Student: The target is a peptidoglycan binding-like domain-containing protein from the Parcubacteria group: MDFFGDDVKKKSYETRLIPHEWREDIFRPGSANKDILSLQAALIIEGFYPPAGNSLNECPMSGNFGACTEKAVKAFQKKYGIMPQSGYVGEKTRSKLNELYKK

The starting nanobody, numbered sequentially, is: QVQLVESGGGLVQAGGSLRLSCAASERNFIIVHMGWFRQAPGKEREFVAAILWRRGRTDYADSVKGRFTISRDNNKNTISLQMNSLKPEDTAVYYCAARAFVFEDGTVFLGLHWGQGTQVTVSS

Predicted complex (target, then binder):
């Protein structure tokens, strides 16, 4: 497998993940996307990703919303008093994330 | 910012060996994968070898399989390329590349970064 794919043709570039604005809720596992990748970055900054007892080998920054991300969102929700501690990003969680990381 | 610094290039006789190294700055980043590319004069840059950081899985261009070995140093953000049985066709500028997340001053970027290159010349 070619890890770089078409990158051989590209010059150096950067895509900004934080600051970020979350405009849609994240309620279920799905395809990788930038909202989830930025969420994972925010959770790393908060100290919740990877979750306690896990490593980045087990819990990569993939942009996929899986069990590692769910656990980290629960920890985020607990820290900020968000109920329910669902592990998914609904309106309250999204609003807190935007308060902290949009700017 | 990720800075990649290659070393180990030089002039070597056909059949000889060289070991290239590439060091990434160690602050505030998470490497996804790193690798080596090369570019001979008048040709497009081509893939040589890569290593996925998380699991250490490697990949090689067919032209170098069995002759080149990519490795990483777990305690230093450094990769190496051991190049054995070198051929004149291996003559090129060798570039280190990395895809990494960089955490800096309230910002996070996912980026593709290239080194400046190191010349490898294999004489007949």
């Amino acid at each position: 497998m070619d890890f770089f794919g078409d990158d051989v043709k590209k010059k150096s570039y950067e895509t900004r993940l934080i600051p970020h604005e979350w405009r849609e809720d994240i309620f279920r596992p799905g395809s990788a996307n930038k909202d989830i990748l930025s969420l994972q970055a925010a959770l790393i900054i908060e100290g919740f990703y990877p979750p306690a007892g896990n490593s980045l080998n087990e819990c990569p920054m993939s942009g996929n919303f899986g069990a590692c991300t769910e656990k980290a969102v629960k920890a985020f929700q607990k820290k900020y008093g968000i109920m329910p501690q669902s592990g998914y990003v609904g309106e309250k969680t999204r609003s807190k994330l935007n308060e902290l990381y949009k700017k | 910012q990720v800075q990649l610094v290659e070393s180990g290039g030089g002039l070597v006789q056909a059949g000889g060996s060289l070991r290239l190294s590439c060091a990434a700055s160690e602050r505030n980043f998470i490497i996804v994968h790193m690798g080596w590319f090369r570019q001979a004069p008048g040709k497009e840059r081509e893939f040589v070898a890569a290593i996925l950081w998380r699991r250490g899985r490697t990949d090689y261009a067919d032209s170098v399989k069995g002759r080149f070995t990519i490795s990483r140093d777990n305690n230093k953000n450094t990769i190496s390329l051991q190049m054995n049985s070198l051929k004149p066709e291996d003559t090129a500028v060798y570039y280190c590349a990395a895809r990494a997340f960089v955490f800096e001053d309230g910002t996070v970027f996912l980026g593709l970064h290239w080194g400046q290159g190191t010349q490898v010349t294999v004489s007949s």

Tutor: All structures and outcomes here are computed rather than measured, so real binding may differ.

Student: If R99F were adopted in the binder's CDR3, would it be worth keeping?

Tutor: No, predicted binding declines. R99 forms a salt bridge with the target's D7 and a hydrogen bond with its Y13. Phenylalanine can make neither and settles against target F3 and M61 as the pose shifts. Those polar links probably help position the binder.

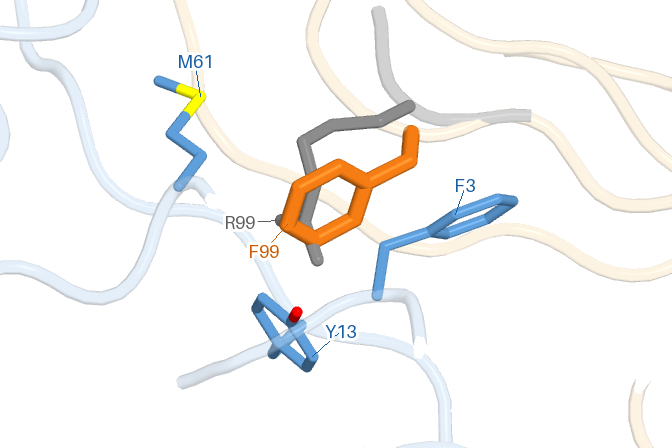
R99F with target F3, Y13 and M61, the old binder overlaid on the new pose: old side chain gray, new one orange, target residues blue. Here and below, any dashes link polar atoms that lie close in one sampled model; a bond that most other predictions lack is treated as absent in the text.

Student: Would a mutant with R57G, V108I and G111W be a stronger or weaker candidate?

Tutor: Much weaker, it seems, with no reliable pose predicted. In the starting design, CDR2's R57 touches target F3, CDR3's V108 pairs its backbone with target L17 and I18, and G111 grazes target Y13 and E14. Added bulk may crowd that pairing, but no substitution can be singled out.

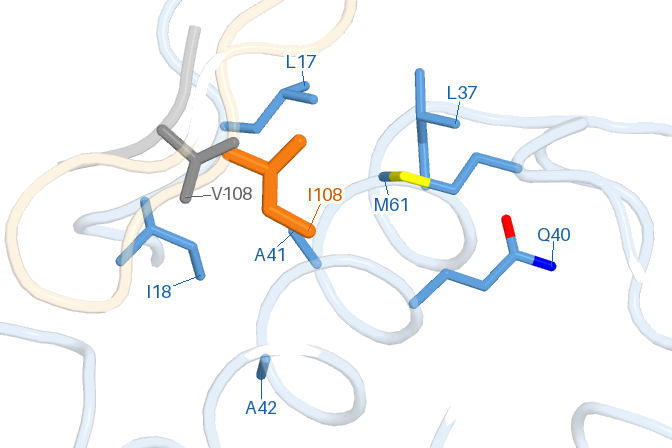
V108I overlaid on the earlier pose, with target residues including L17, I18 and A41.

Student: In the model, does A98I tighten or loosen the complex?

Tutor: It tightens the modelled complex, and this mutant becomes the best design so far. At the base of CDR3, alanine only brushes target F4, and isoleucine has no consistent target contact. The contacts don't explain the gain, though the larger side chain might brace the loop.

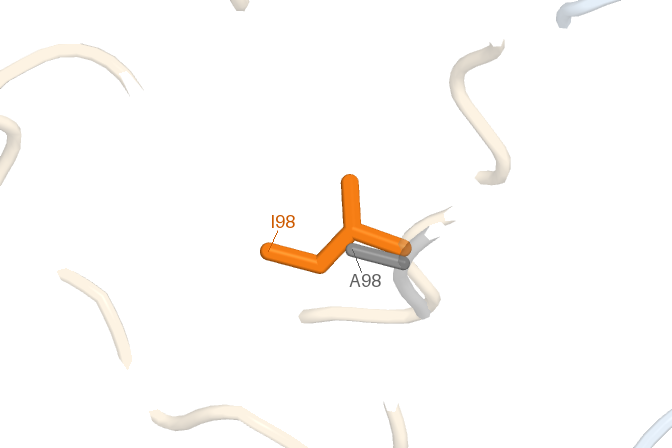
A98I, with no target residue near enough to draw.

Student: With I98 carried forward, what is a verdict on the effect of L52F, R55A and G111I?

Tutor: Decline, as predicted. In CDR2, position 52 has no steady contact before or after, and position 55 still just grazes target N57. I111 reaches target E14, but the binder's H113 loses that contact and its F103 leaves target A41 and M61. Those losses may outweigh the gain.

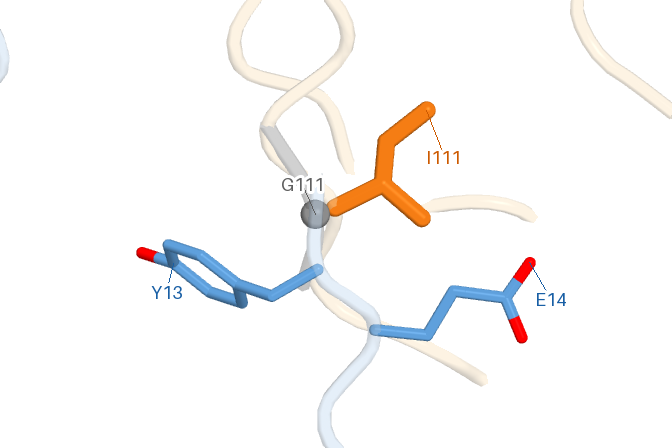
G111I with target Y13 and E14.

Student: Would R54F be worth adopting?

Tutor: No, binding is expected to fall. This CDR2 arginine hydrogen-bonds to the backbone of target N57 and lies against P60. Phenylalanine touches target L56 and N57, bonding to N57 through its own backbone, but loses P60. The binder's F103 also loses some packing, so arginine's reach may help seat the interface.

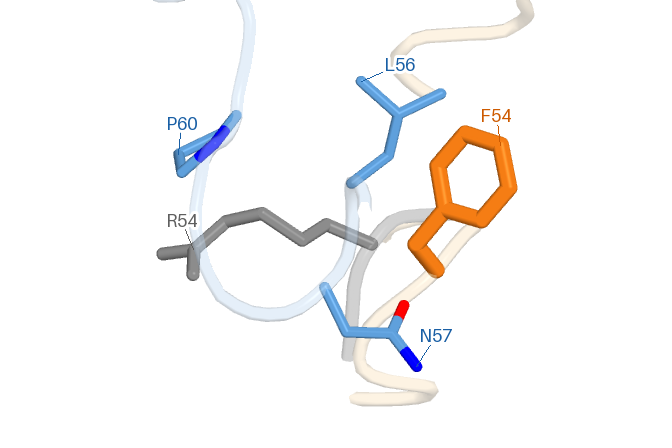
R54F with target L56, N57 and P60.

Student: Is F103Y a stronger or weaker candidate?

Tutor: Far weaker, the predictions suggest. F103 in CDR3 nestles among target A41, I44, I45 and M61, whereas tyrosine finds no lasting contact. This hydrophobic patch probably lacks room or a partner for the hydroxyl.

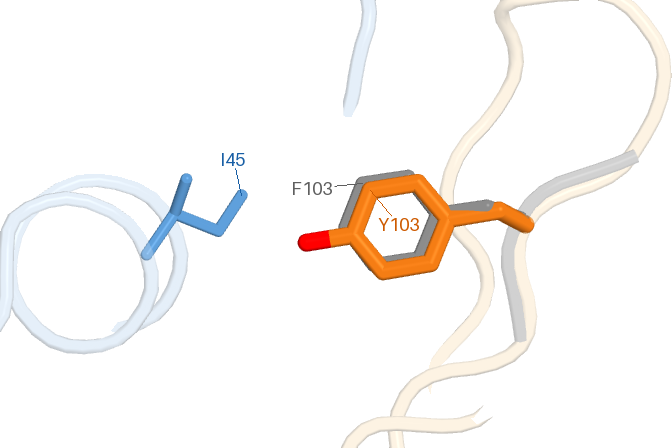
F103Y with target I45, the old binder overlaid on the new pose.

Student: Do F101W, F109W and L112Y together tighten or loosen the complex?

Tutor: They loosen it in the model. Within CDR3, W101 adds target Q40, A41 and I44 to phenylalanine's L17, L37 and M61, and W109 extends from target E14 to T15 and R16. Y112 trades target D7 for F4. Meanwhile the binder's R54 lets go of target N57, so broader local contact may cost fit elsewhere.

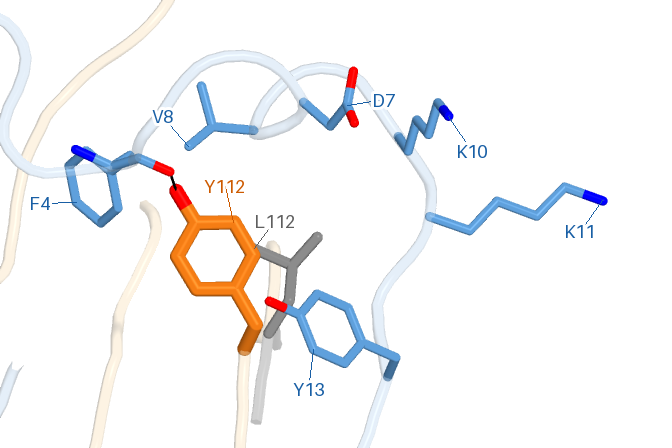
L112Y with target residues including F4, D7 and Y13.

Student: What does G111H do to binding?

Tutor: Decline is the prediction. Histidine rests on target E14, which glycine hardly reaches, while the binder's H113 gives up E14 and hydrogen-bonds to target S12. This looks like an exchange of contacts, and doesn't clearly explain the drop.

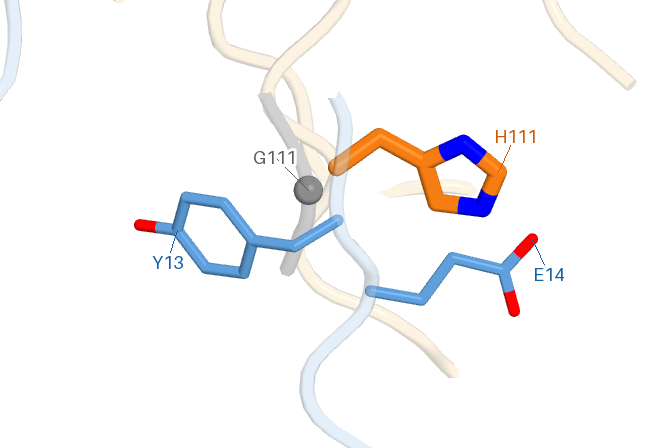
G111H with target Y13 and E14.

Student: Would L112W be worth keeping?

Tutor: No, predicted binding falls sharply, and no dependable pose emerges. L112 fits against target D7 and Y13 and pairs its backbone with Y13. Tryptophan is probably too large to allow that close approach.

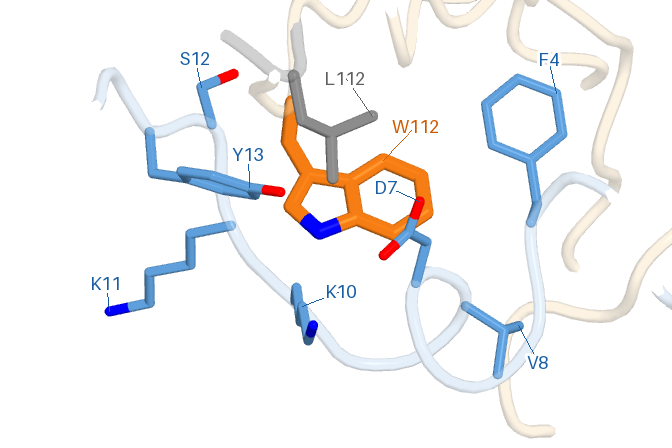
L112W overlaid on the earlier pose, with target residues including D7, K10 and Y13.

Student: Would L52Y, L110R and G111L make a stronger or weaker candidate?

Tutor: Stronger, by prediction, so this is now the best design so far. Y52 hydrogen-bonds to the backbone of target F4, where leucine had no stable contact. R110 retains the backbone bond to target T15 and adds packing on L37, which arginine's long aliphatic stem can supply. L111 takes over target E14 from H113, and the binder's framework residues F37 and F47 meet target G5. The credit belongs to the combination.

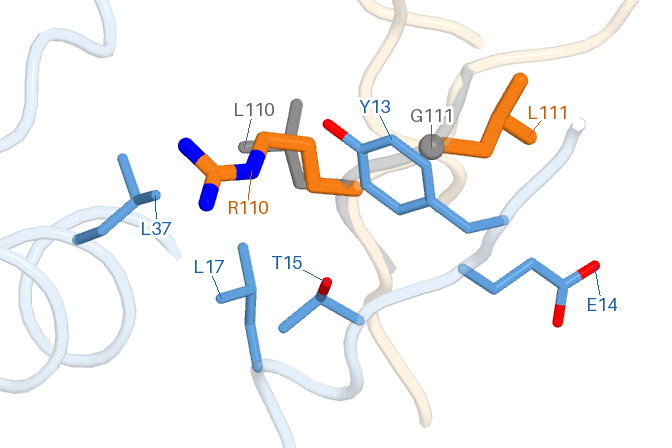
L110R and G111L with target Y13, E14, T15, L17 and L37.

Student: Building on that mutant, does G35Y tighten or loosen the complex?

Tutor: It greatly loosens the computed complex, leaving no trustworthy pose. G35 in CDR1 just brushes target F4. Having no side chain there probably leaves room for the target's ring, which tyrosine would obstruct.

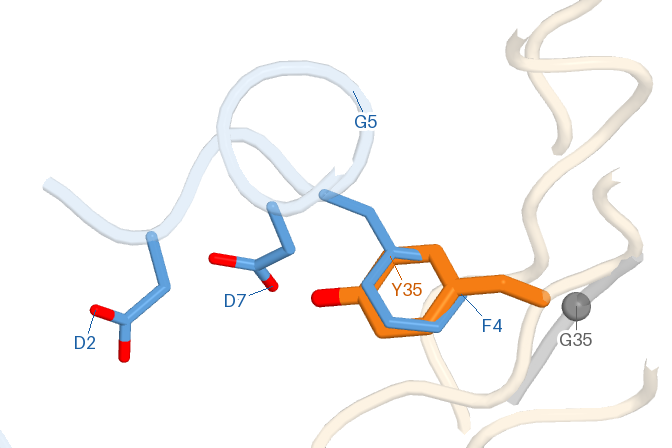
G35Y overlaid on the earlier pose, with target D2, F4, G5 and D7.

Student: How would you sum up Y52L, T107P and F109Y?

Tutor: Decline, in the model. In CDR3, Y109 leaves target E14 for T15 and R16, hydrogen-bonding to R16, while position 107 stays peripheral. L52 touches target F3 but cannot make tyrosine's bond to F4, and the framework loses target G5. That hints at a role for Y52 without isolating it.

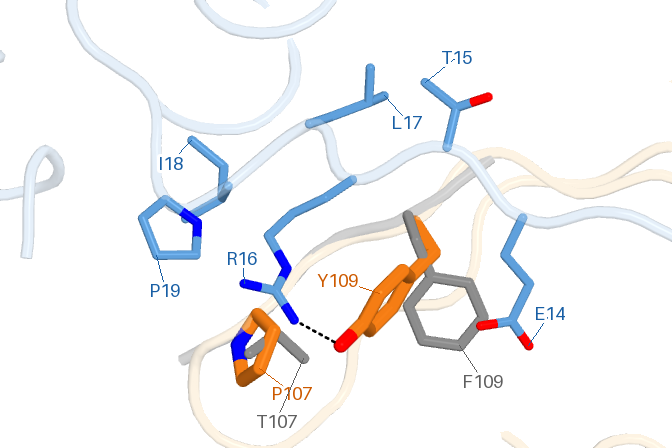
F109Y and T107P with target residues E14 through P19.

Student: If L112G were adopted, would it help?

Tutor: No, predicted binding weakens. Glycine keeps the backbone bond to target Y13 but loses leucine's packing on D7, K10 and Y13. Given the tryptophan result, this spot seems to need a medium-sized side chain.

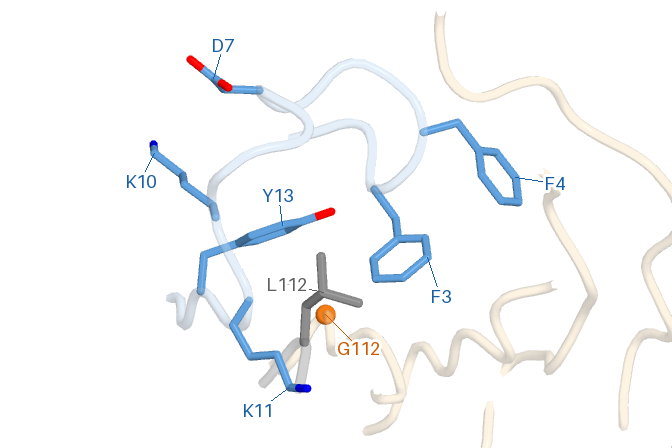
L112G with target residues including D7, K10 and Y13.

Student: Is a mutant with H33R, F101L and R110L stronger or weaker?

Tutor: It is predicted to be much weaker. In CDR1, R33 adds target F3 to histidine's contact with F4. L101 moves from target L17 and L37 toward A41 and I44, while L110 covers L17, L37 and M61. The whole pose shifts, suggesting that the rearranged hydrophobic contacts seat the binder less well.

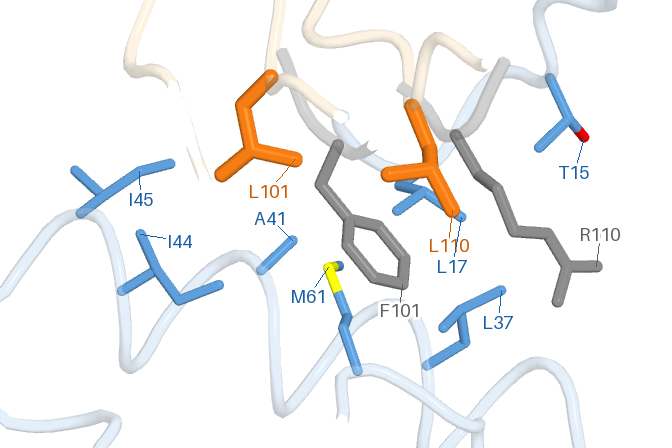
R110L and F101L with target residues including L17, L37, I44 and M61.

Student: Do A50Y, F101V and T107V tighten or loosen the complex?

Tutor: They loosen the modelled complex considerably. In CDR2, Y50 touches target F3 instead of alanine's partner F4. V101 keeps target M61 but loses L17 and L37, and V107 remains marginal. Crowding at 50 and underfilling at 101 are both plausible causes.

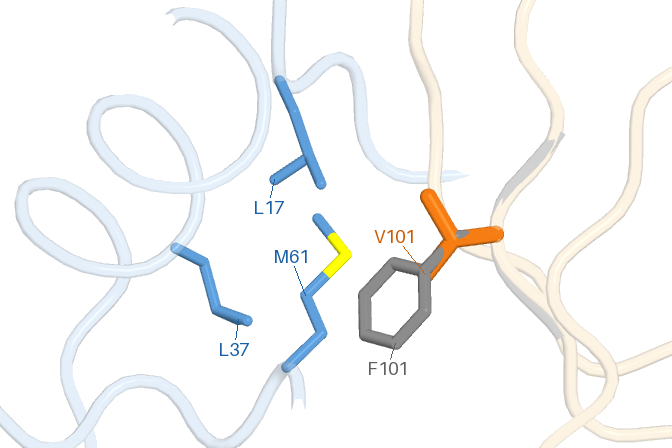
F101V with target L17, L37 and M61.

Student: What is your a verdict on V32H?

Tutor: Decline, and the predicted drop is large. V32 in CDR1 barely reaches target D2, and histidine makes no regular contact. The binder's I30 loses target L56 and its framework loses target G5, so the effect may come through loop shape.

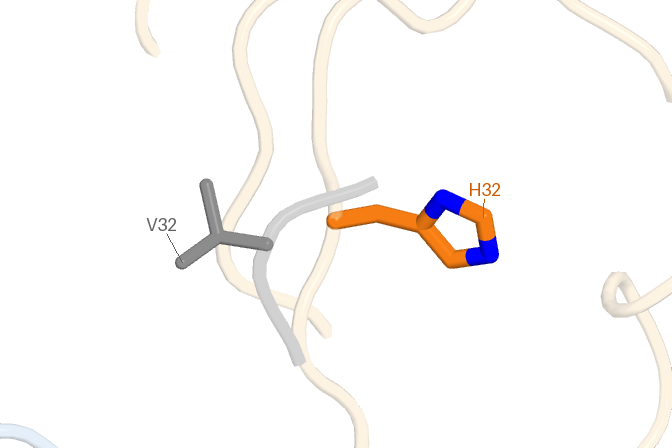
V32H, the old binder overlaid on the new pose, with no target residue near enough to draw.

Student: Would R54G be worth keeping?

Tutor: No, expected binding drops. Glycine only skims target N57, losing arginine's hydrogen bond there and its packing on P60. Phenylalanine also loses P60, which supports the idea that a long, polar side chain suits this target loop.

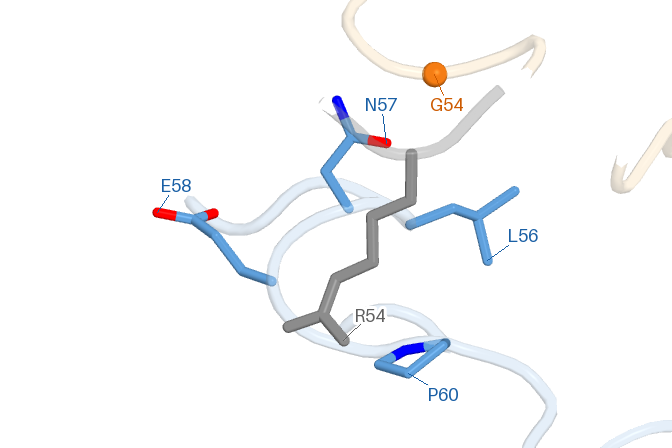
R54G with target L56, N57, E58 and P60.

Student: Would V32T be stronger or weaker?

Tutor: Weaker, the model suggests. Valine's faint touch on target D2 disappears, which explains little. Threonine is similar in size but polar, so together with the histidine result it suggests that CDR1 prefers a hydrophobic residue here.

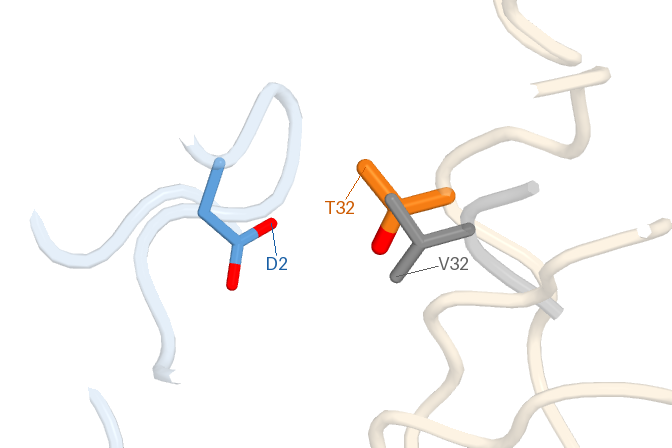
V32T with target D2.

Student: Does F103N tighten or loosen the complex?

Tutor: It loosens the predicted complex markedly. Asparagine holds none of phenylalanine's contacts with target A41, I44, I45 and M61. As with tyrosine, a polar group appears unwelcome on this patch.

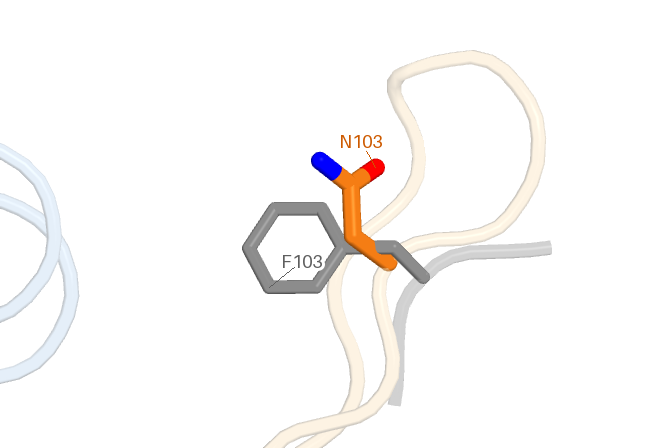
F103N, the old binder overlaid on the new pose, with no target residue near enough to draw.

Student: Which design is best overall?

Tutor: The one carrying A98I, L52Y, L110R and G111L, predicted to bind far better than the start, with a confidently modelled interface: QVQLVESGGGLVQAGGSLRLSCAASERNFIIVHMGWFRQAPGKEREFVAAIYWRRGRTDYADSVKGRFTISRDNNKNTISLQMNSLKPEDTAVYYCAIRAFVFEDGTVFRLLHWGQGTQVTVSS

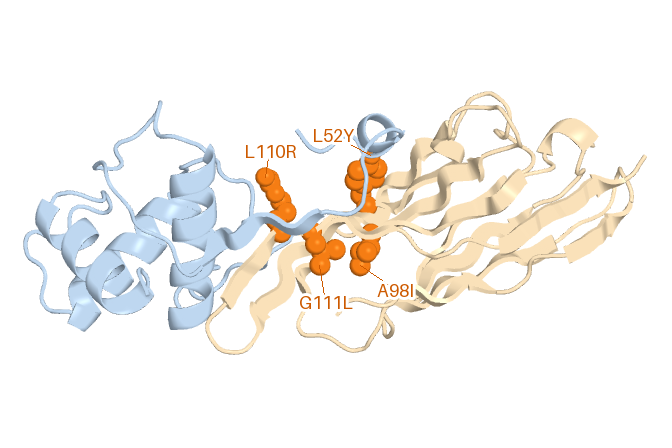
The final complex, with the target pale blue, the binder pale orange and side chains that differ from the start as orange spheres.

Student: What does this target want from a binder?

Tutor: The predictions favor a CDR3 whose backbone, at 108, 110 and 112, pairs with the target strand running from Y13 to I18. Beside it, F103 and F101 cover the hydrophobic surface around target L17, L37, A41, I44, I45 and M61. The evidence for phenylalanine is firmest at 103, since 101 changes only in combinations.

They also favor a medium-sized hydrophobic side chain at binder position 112, arginine at 99 for target D7 and Y13, and arginine at 54 for target N57 and P60. The binder's small G35 and A50 appear to leave space for target F4. I98 and V32 seem to help indirectly, while Y52, R110 and L111 are supported as a set.

The changes to avoid, on these predictions, are polar groups at 103 or 32, large rings at 35 or 112, shrinking 112 to glycine, and losing the arginine at 54 or 99. Extra contacts alone are a poor guide, because several mutants gain them and are still predicted to bind less well.